Client: The target is a predicted DNA-binding protein of the MmcQ/YjbR family, from Eubacteriales.

Target sequence: MNRSELEKFISDNYVCTSDFPWMQYPNFRVFRHPNNKKWFAVIMDIPKNKIGLPSDDIISVVNLKSDPIMVGSLLRENGFYPAYHMTKSSWISVVLEGSADDEKIKMLLDISFEATAVK

Starting nanobody sequence: EVQLLESGGGEVQPGGSLRLSCAASGFTFSDYAMSWYRQAPGKQREWVSTISRKGRTVYAESVKGRFTISRDNAKNTLYLQMSSLRAEDTAVYYCAAIELIPRSPFEVGPEFKRYWGQGTLVTVKP

The predicted pose of the binder on its target:
């Protein structure tokens, strides 16, 4: 799925708010729980070199929180990269419109949403 | 008390099939995403597959197309149907329920509490 499809999926399936908290990165969008303001998804358009790929091409990535064992296993698969901008042990960057299976993205969304819910 | 009991492991020839089961008790099974993990000798435990509360399934690429995860909420049982087994699938297989522990950015410690079964051994003969 592309960025627009993912943004719509999140808005349709999760009780959340979103905002663009960085003025210098106006396309970086954070999805939050309304009650505690915690992030469960961050969508960014970044150059590939920001996740270690040899290119300046702009790609869309989503950062999602998950279990460190699942994160470690997914890092061995195409389309999954050490988290940009966040703690790498429990966050993972997933390239949109890439090799990552949409069902894995949706499962990671569920996990990330639940892991950041409730204070 | 949470209990997870795996069964169905054994020896099998390459290309063979096995069905693993995990009987769960001590928690509301239908409220949890359930996973299979495995650990081969001398290796770290790795994720195999997850099924959500609503039945969404995901697989590690190494098993996709060969393994099928399913659940029966009426029986509190998780399944893994394994087919086209290979030598690299030899491992102890663990059923897991993962309780997600919300934590603030300022908290230190695990974000996830995992309940593991004892494991069931799958051996694919050379």
């Amino acid at each position: 799925m592309n960025r627009s499809e993912l943004e719509k999926f999140i808005s349709d399936n999760y009780v959340c708010t979103s905002d663009f908290p960085w003025m210098q990165y106006p396309n970086f969008r954070v999805f939050r729980h309304p009650n505690n303001k915690k992030w469960f998804a961050v969508i960014m358009d970044i150059p590939k070199n920001k996740i270690g790929l040899p290119s300046d091409d702009i790609i869309s990535v989503v950062n999602l929180k998950s279990d460190p064992i699942m994160v470690g296993s997914l890092l061995r698969e195409n389309g999954f990269y050490p988290a940009y901008h966040m703690t790498k042990s429990s966050w993972i960057s997933v390239v949109l419109e890439g090799s990552a299976d949409d069902e894995k993205i949706k499962m990671l969304l569920d996990i990330s949403f639940e892991a950041t819910a409730v204070k | 008390e949470v209990q997870l009991l795996e069964s169905g492991g054994g020896e099998v020839q390459p290309g063979g099939s096995l069905r693993l089961s995990c009987a769960a008790s001590g928690f509301t099974f239908s409220d949890y995403a359930m996973s299979w993990y495995r650990q081969a000798p001398g290796k770290q435990r790795e994720w195999v597959s997850t099924i959500s509360r609503k039945g969404r399934t995901v697989y590690a690429e190494s098993v996709k197309g060969r393994f099928t995860i399913s659940r029966d909420n009426a029986k509190n049982t998780l399944y893994l149907q394994m087919s086209s087994l290979r030598a690299e699938d030899t491992a102890v297989y663990y059923c897991a329920a993962i309780e997600l522990i919300p934590r603030s950015p300022f908290e230190v410690g695990p974000e996830f509490k995992r309940y593991w079964g004892q494991g069931t051994l799958v051996t694919v003969k050379p």

Consultant: Every structure and every effect on binding described here is a computed prediction, not a laboratory measurement.

Client: Numbering each chain sequentially, does Ser52Trp/Arg56Glu make the nanobody a better or a worse binder?

Consultant: A far worse one, by prediction. In the starting template, both CDR2 residues touch target Met107, and Arg56 forms a salt bridge with target Glu103. The variant has no reliable modelled pose. Crowding by tryptophan or repulsion of glutamate could be responsible, but this trial cannot separate them.

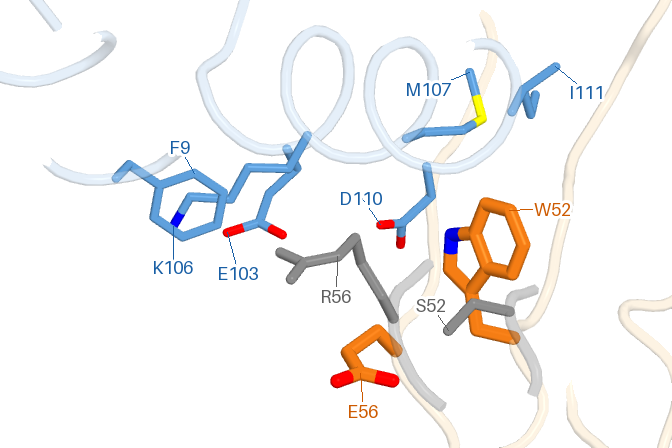
Ser52Trp/Arg56Glu, with old side chains gray, new ones orange, and target residues, including Glu103, Lys106 and Met107, blue. Only one of the repeated predictions is pictured each time, with dashes for its possible hydrogen bonds; the description keeps to bonds found in a majority of the models.

Client: Would dropping the single edit Arg56Tyr mean missing a better binder?

Consultant: No, drop it; predicted binding declines sharply. Arg56 lies against target Lys106 and Met107, whereas the tyrosine variant cannot be placed with confidence. A rigid, bulky ring may fit poorly on this helix.

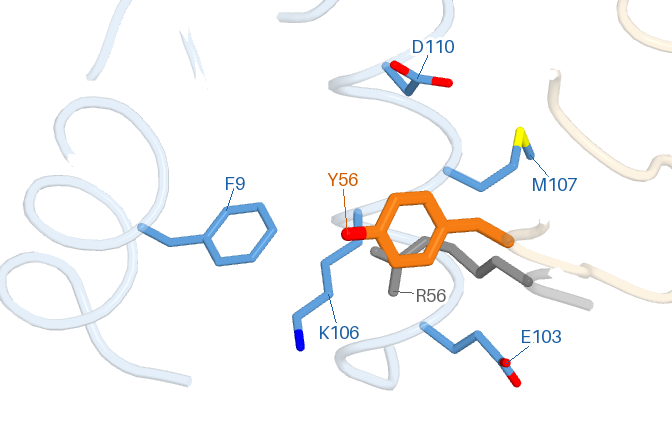
Arg56Tyr beside target Glu103, Lys106, Met107 and Asp110.

Client: Is Ala33Ile bad news for binding?

Consultant: No, the prediction is good news, and the edit enters the template. Alanine at this CDR1 position makes no steady contact, while isoleucine reaches target Ile111. The larger aliphatic side chain probably covers hydrophobic surface that a methyl group cannot.

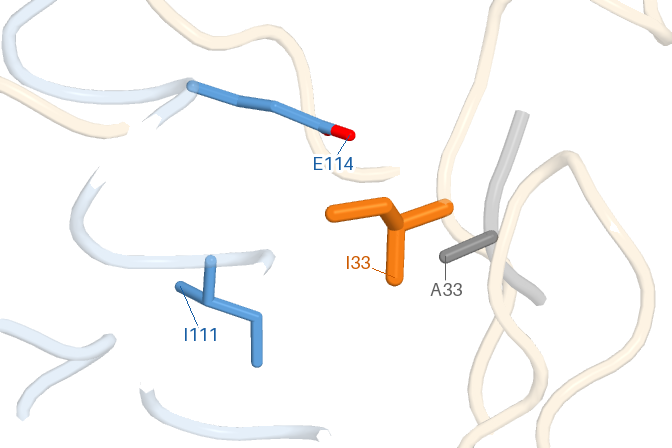
Ala33Ile with target Ile111 and Glu114.

Client: How does Arg53Tyr compare with the template in affinity?

Consultant: It is predicted to fall short, so Arg53 stays. This CDR2 arginine forms a salt bridge with target Glu114. Tyrosine only rests against that glutamate, which suggests that packing cannot replace the positive charge here.

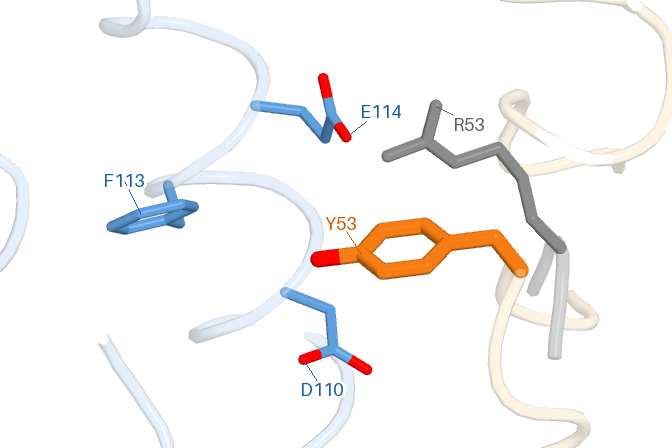
Arg53Tyr near target Asp110, Phe113 and Glu114.

Client: Is Arg56Thr/Thr57Leu predicted to bind more strongly?

Consultant: Yes, far more strongly in the model, and both edits are carried forward. Arg56 pairs with target Glu103 and Asp110 but sits near the like charge of target Lys106. Thr56 keeps the contact with target Met107 and hydrogen bonds to Asp110, plausibly avoiding that repulsion. Residue 57 only grazes the target before and after.

Nearby, binder Thr50 shifts from target Met107 to Ile111, binder Ser52 leaves Met107 to hydrogen bond with target Glu114, and binder Ile33 reaches target Ala115. CDR2 seems to settle differently on the helix, though this trial alone cannot credit either edit.

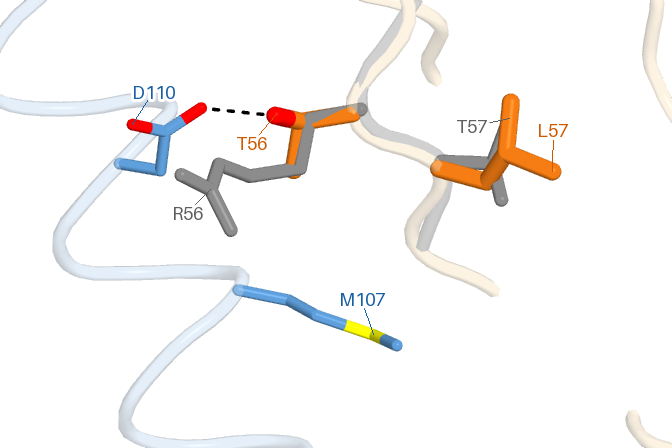
Arg56Thr/Thr57Leu by target Met107 and Asp110, with the old binder laid onto the new pose.

Client: Does Pro110Asp improve binding, or is it a liability?

Consultant: It improves predicted binding and joins the template. The CDR3 proline has no lasting contact, whereas aspartate forms salt bridges with target Lys38 and Lys65. The loop's other contacts shift too: binder Glu111 loses target Lys65 and Ser90, the backbones of binder Ser104 and Phe106 bond to Lys38, and binder Glu107 meets target Trp39. Both the complementary charge and release from proline's rigidity may help.

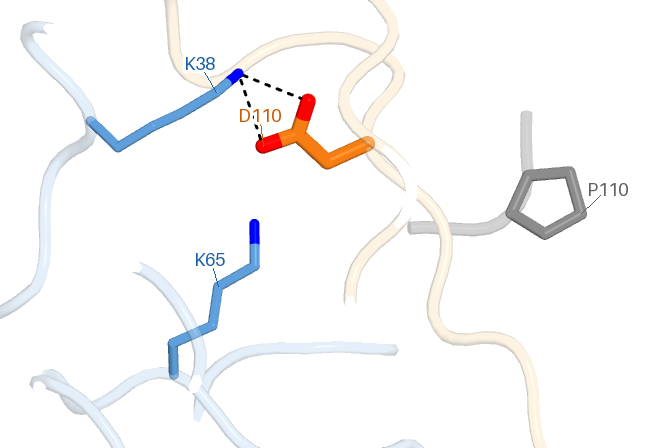
Pro110Asp with target Lys38 and Lys65, the old binder overlaid on the new pose.

Client: Does Phe106Asn make a better or a worse binder?

Consultant: Neither; it is computed to be comparable, and Phe106 stays. Both residues bond to target Lys38 through the CDR3 backbone, which may explain the tolerance. Asparagine also touches target Trp39, without evident benefit.

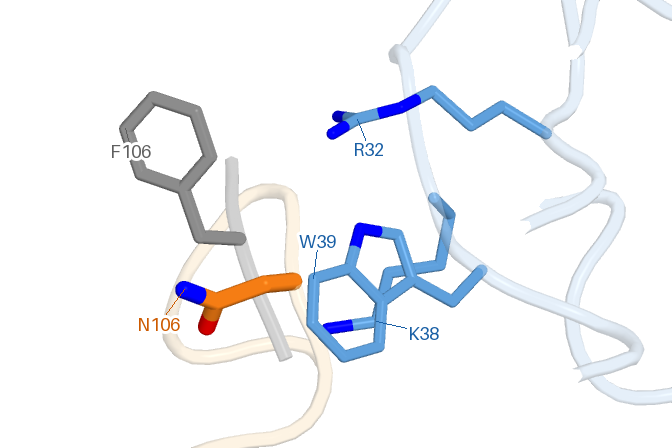
Phe106Asn near target Arg32, Lys38 and Trp39.

Client: I'm tempted to drop Lys54Arg. Would I miss a better binder?

Consultant: No, expected binding is about the same. Lys54 in CDR2 already pairs with target Asp110. Arginine keeps that pairing and adds a salt bridge and other contacts with target Glu114. The contacts don't explain why this brings no gain.

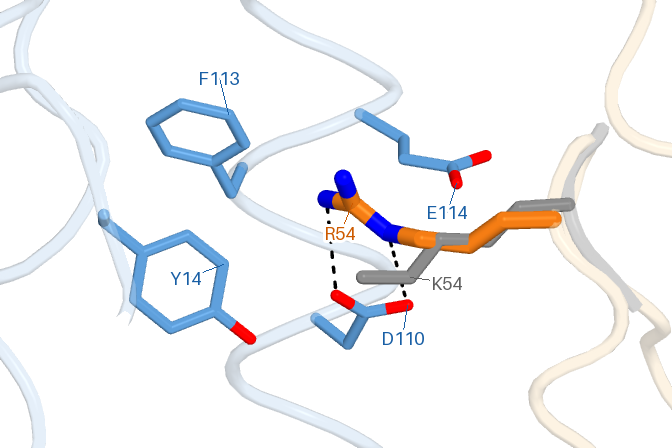
Lys54Arg among target Tyr14, Asp110, Phe113 and Glu114.

Client: Is Leu57Gly/Leu100Tyr bad news?

Consultant: Yes, predicted binding is far worse, and neither edit is kept. Leu100 in CDR3 nestles against target Lys65, Thr116 and Val118. Tyrosine trades Val118 for target Ala115 and hydrogen bonds to Lys65. Residue 57 still only brushes target Met107, yet binder Ser52 and Arg53 lose hydrogen bonds to target Glu114, and binder Lys54 loses target Asp110. Glycine may loosen CDR2, or tyrosine may displace the binder.

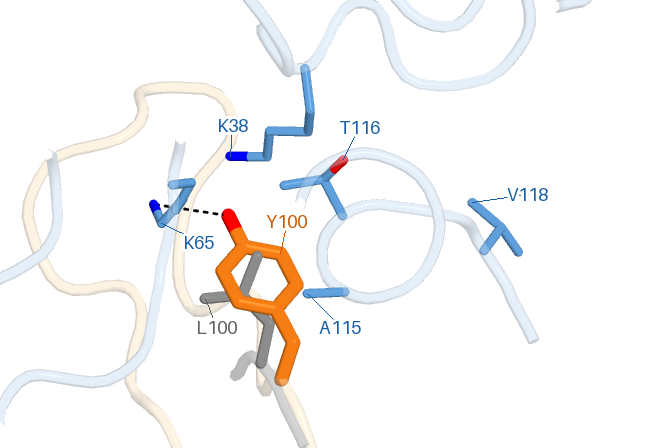
Leu100Tyr with target Lys65, Ala115, Thr116 and Val118.

Client: How does Arg114Tyr measure up against the template?

Consultant: It outperforms it in predicted affinity and becomes the new template. The CDR3 arginine forms a salt bridge with target Asp67 and touches target Ile69. Tyrosine lies across target Asp67, Pro68 and Ile69, hydrogen bonding to Asp67 and the Ile69 backbone, while framework Trp47 also gains contact with Ile69. A broad ring probably suits this largely nonpolar start of a helix.

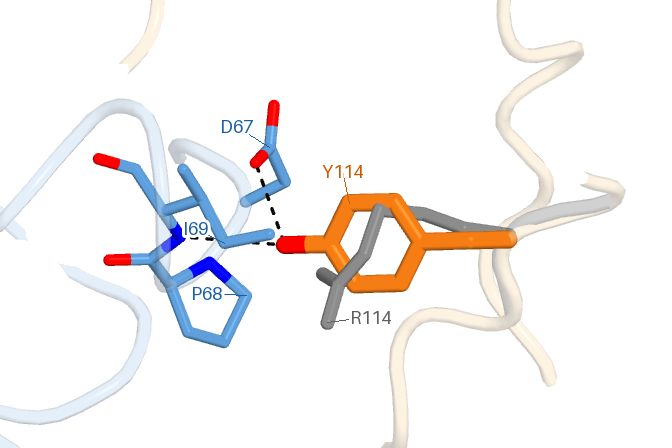
Arg114Tyr beside target Asp67, Pro68 and Ile69.

Client: Is the reversion Leu57Thr predicted to bind more strongly?

Consultant: No, it appears comparable in the model, so Leu57 remains. Either residue scarcely meets target Met107. This suggests that Arg56Thr supplies most of the gain from Arg56Thr/Thr57Leu.

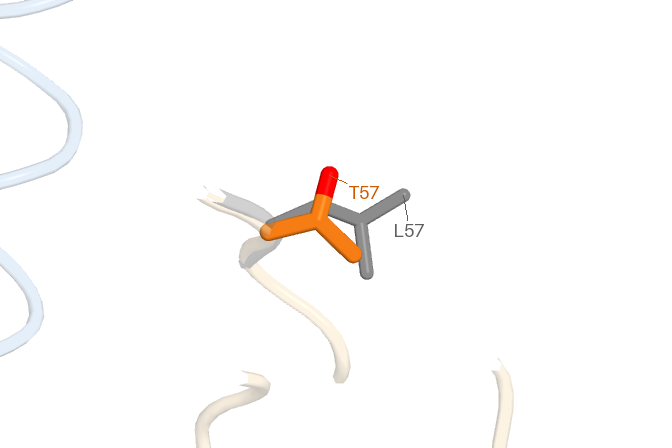
Leu57Thr, with no target residue close enough to be drawn.

Client: Does Phe106Gln help, or is it a liability?

Consultant: Neither; it is predicted to be neutral and is left out. Like asparagine, glutamine preserves the backbone hydrogen bond to target Lys38, so the ring at this position seems dispensable.

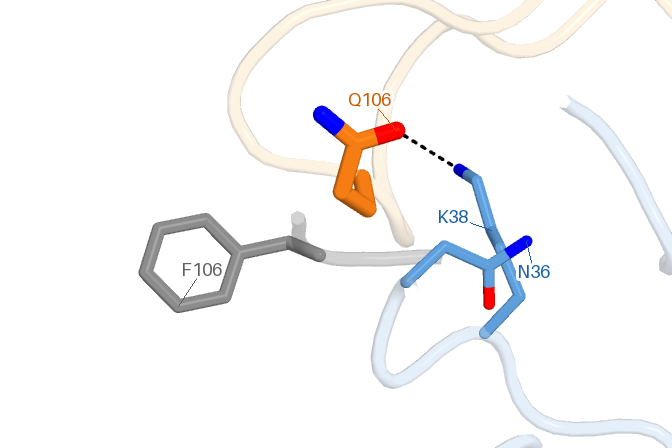
Phe106Gln near target Asn36 and Lys38.

Client: Is the binder better or worse with Glu107Thr?

Consultant: Neither; modelled binding stays comparable, and the template is unchanged. Glu107 in CDR3 touches target Trp39, Met86 and Trp91, bonds to the Trp39 backbone and pairs with target Lys65. Threonine holds none of these contacts, and binder Asp110 also loses Lys65, while binder Ile98 picks up target Asp67. The glutamate's contacts apparently contribute little overall.

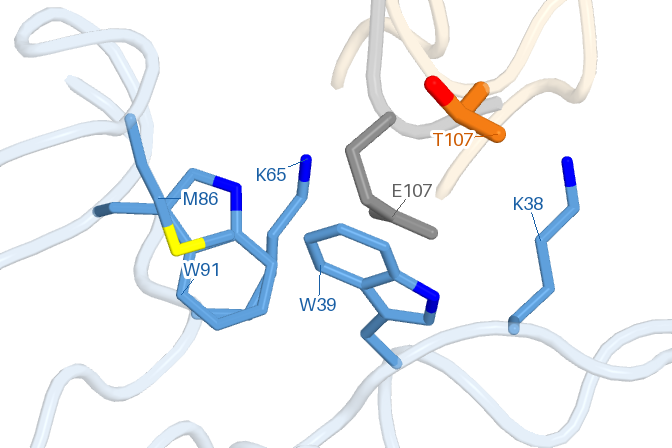
Glu107Thr with target Trp39, Lys65, Met86 and Trp91.

Client: Would leaving out Glu107Pro cost me a better binder?

Consultant: No, it is expected to bind about the same. Proline gives up the salt bridge to target Lys65 but stays against target Trp39, with a hydrogen bond between backbones. Binder Val108 gains contacts with both, perhaps offsetting the loss of binder Ser104's bond to target Lys38 and binder Asp110's to Lys65.

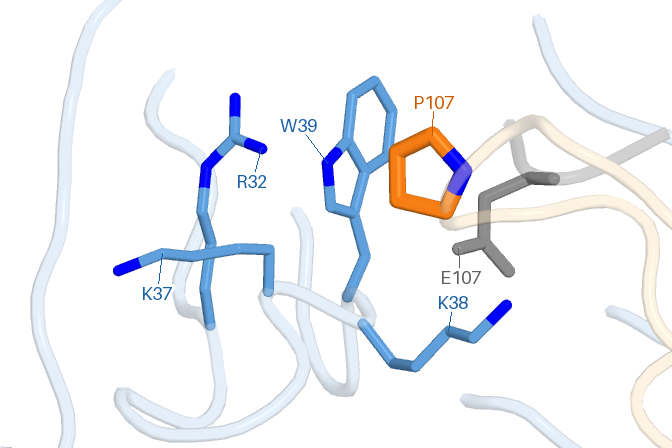
Glu107Pro near target Lys38 and Trp39, with the old binder laid onto the new pose.

Client: Is Pro102Phe bad news for binding?

Consultant: Neither good nor bad, by prediction, so Pro102 stays. This CDR3 proline touches target Val118, while phenylalanine touches target Lys38 and Thr116, possibly an even exchange. Binder Asp110 again loses target Lys65 at no apparent cost.

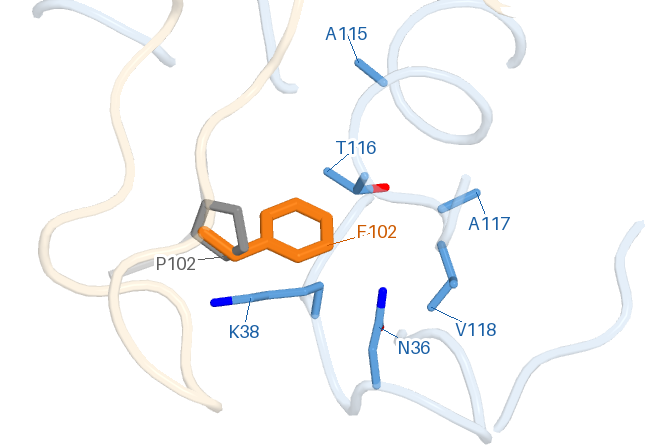
Pro102Phe among target Lys38, Thr116 and Val118.

Client: How does Pro105Ser compare with the template?

Consultant: It matches it closely in predicted affinity and is not adopted. Both residues merely skim target Lys38, so this CDR3 side chain probably has little to contribute.

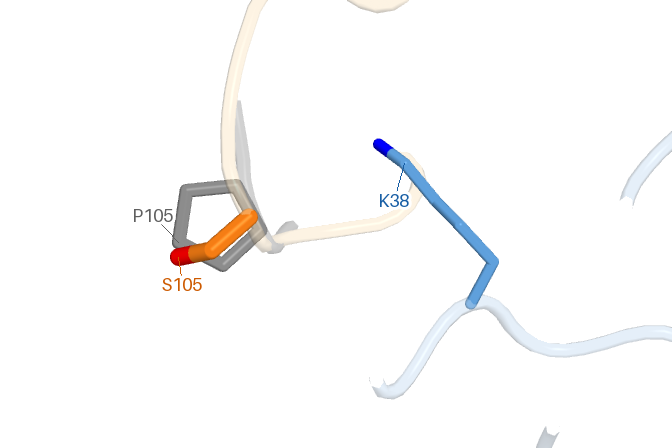
Pro105Ser beside target Lys38.

Client: Is Glu107Asp predicted to bind more strongly?

Consultant: No, the prediction is comparable, and Glu107 stays. The shorter acid still pairs with target Lys65 and touches target Trp39 and Trp91. It loses target Met86, and its hydrogen bond moves from the Trp39 backbone to Trp91. This fits the tolerance seen with threonine and proline.

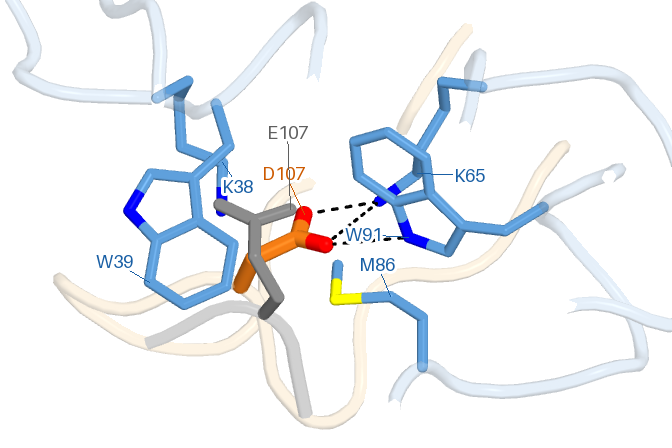
Glu107Asp with target Trp39, Lys65, Met86 and Trp91.

Client: Does Tyr114Phe improve binding, or is it a liability?

Consultant: Neither; it is computed to be neutral, and Tyr114 stays. Without the hydroxyl, both hydrogen bonds disappear, but the ring still covers target Asp67, Pro68 and Ile69. Tyrosine's advantage over arginine therefore probably comes from ring packing.

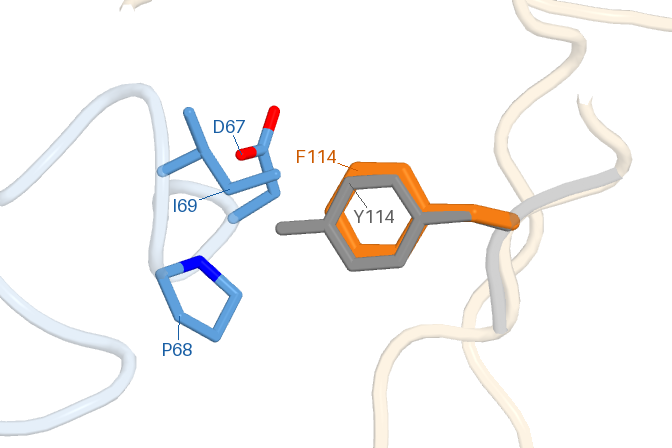
Tyr114Phe beside target Asp67, Pro68 and Ile69.

Client: Which design ranks best overall?

Consultant: The one carrying Ala33Ile/Arg56Thr/Thr57Leu/Pro110Asp/Arg114Tyr. It is predicted to bind far better than the start, with a confidently modelled interface.

Its sequence: EVQLLESGGGEVQPGGSLRLSCAASGFTFSDYIMSWYRQAPGKQREWVSTISRKGTLVYAESVKGRFTISRDNAKNTLYLQMSSLRAEDTAVYYCAAIELIPRSPFEVGDEFKYYWGQGTLVTVKP

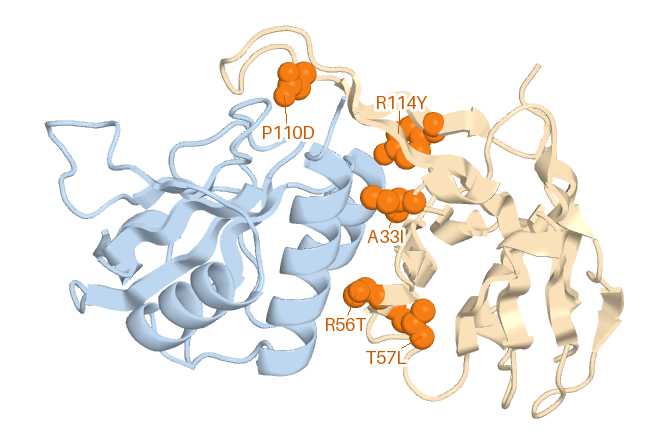
The whole final complex, target pale blue and binder pale orange, with side chains that differ from the start as orange spheres.

Client: What does this target want from a binder?

Consultant: Along the target helix bearing Met107, Asp110, Ile111 and Glu114, the predictions favor an aliphatic residue such as isoleucine at binder position 33, a small polar one such as threonine at 56, and positive charge at 53. Lysine and arginine serve equally at 54.

Over target Asp67, Pro68 and Ile69, they favor an aromatic ring at binder 114, with or without a hydroxyl. Binder Tyr37, Trp47, Phe112 and Trp116 also line this patch, though no trial tests them. Facing target Lys38 and Lys65, they favor aspartate at binder 110, whose link to Lys65 seems expendable.

The predictions disfavor tyrosine at binder 53 or 56, as well as the pairs Ser52Trp/Arg56Glu and Leu57Gly/Leu100Tyr, where blame remains unassigned. They are indifferent to the edits tried at 102, 105, 106 and 107, so even a residue with extensive modelled contacts need not be one that carries the interface.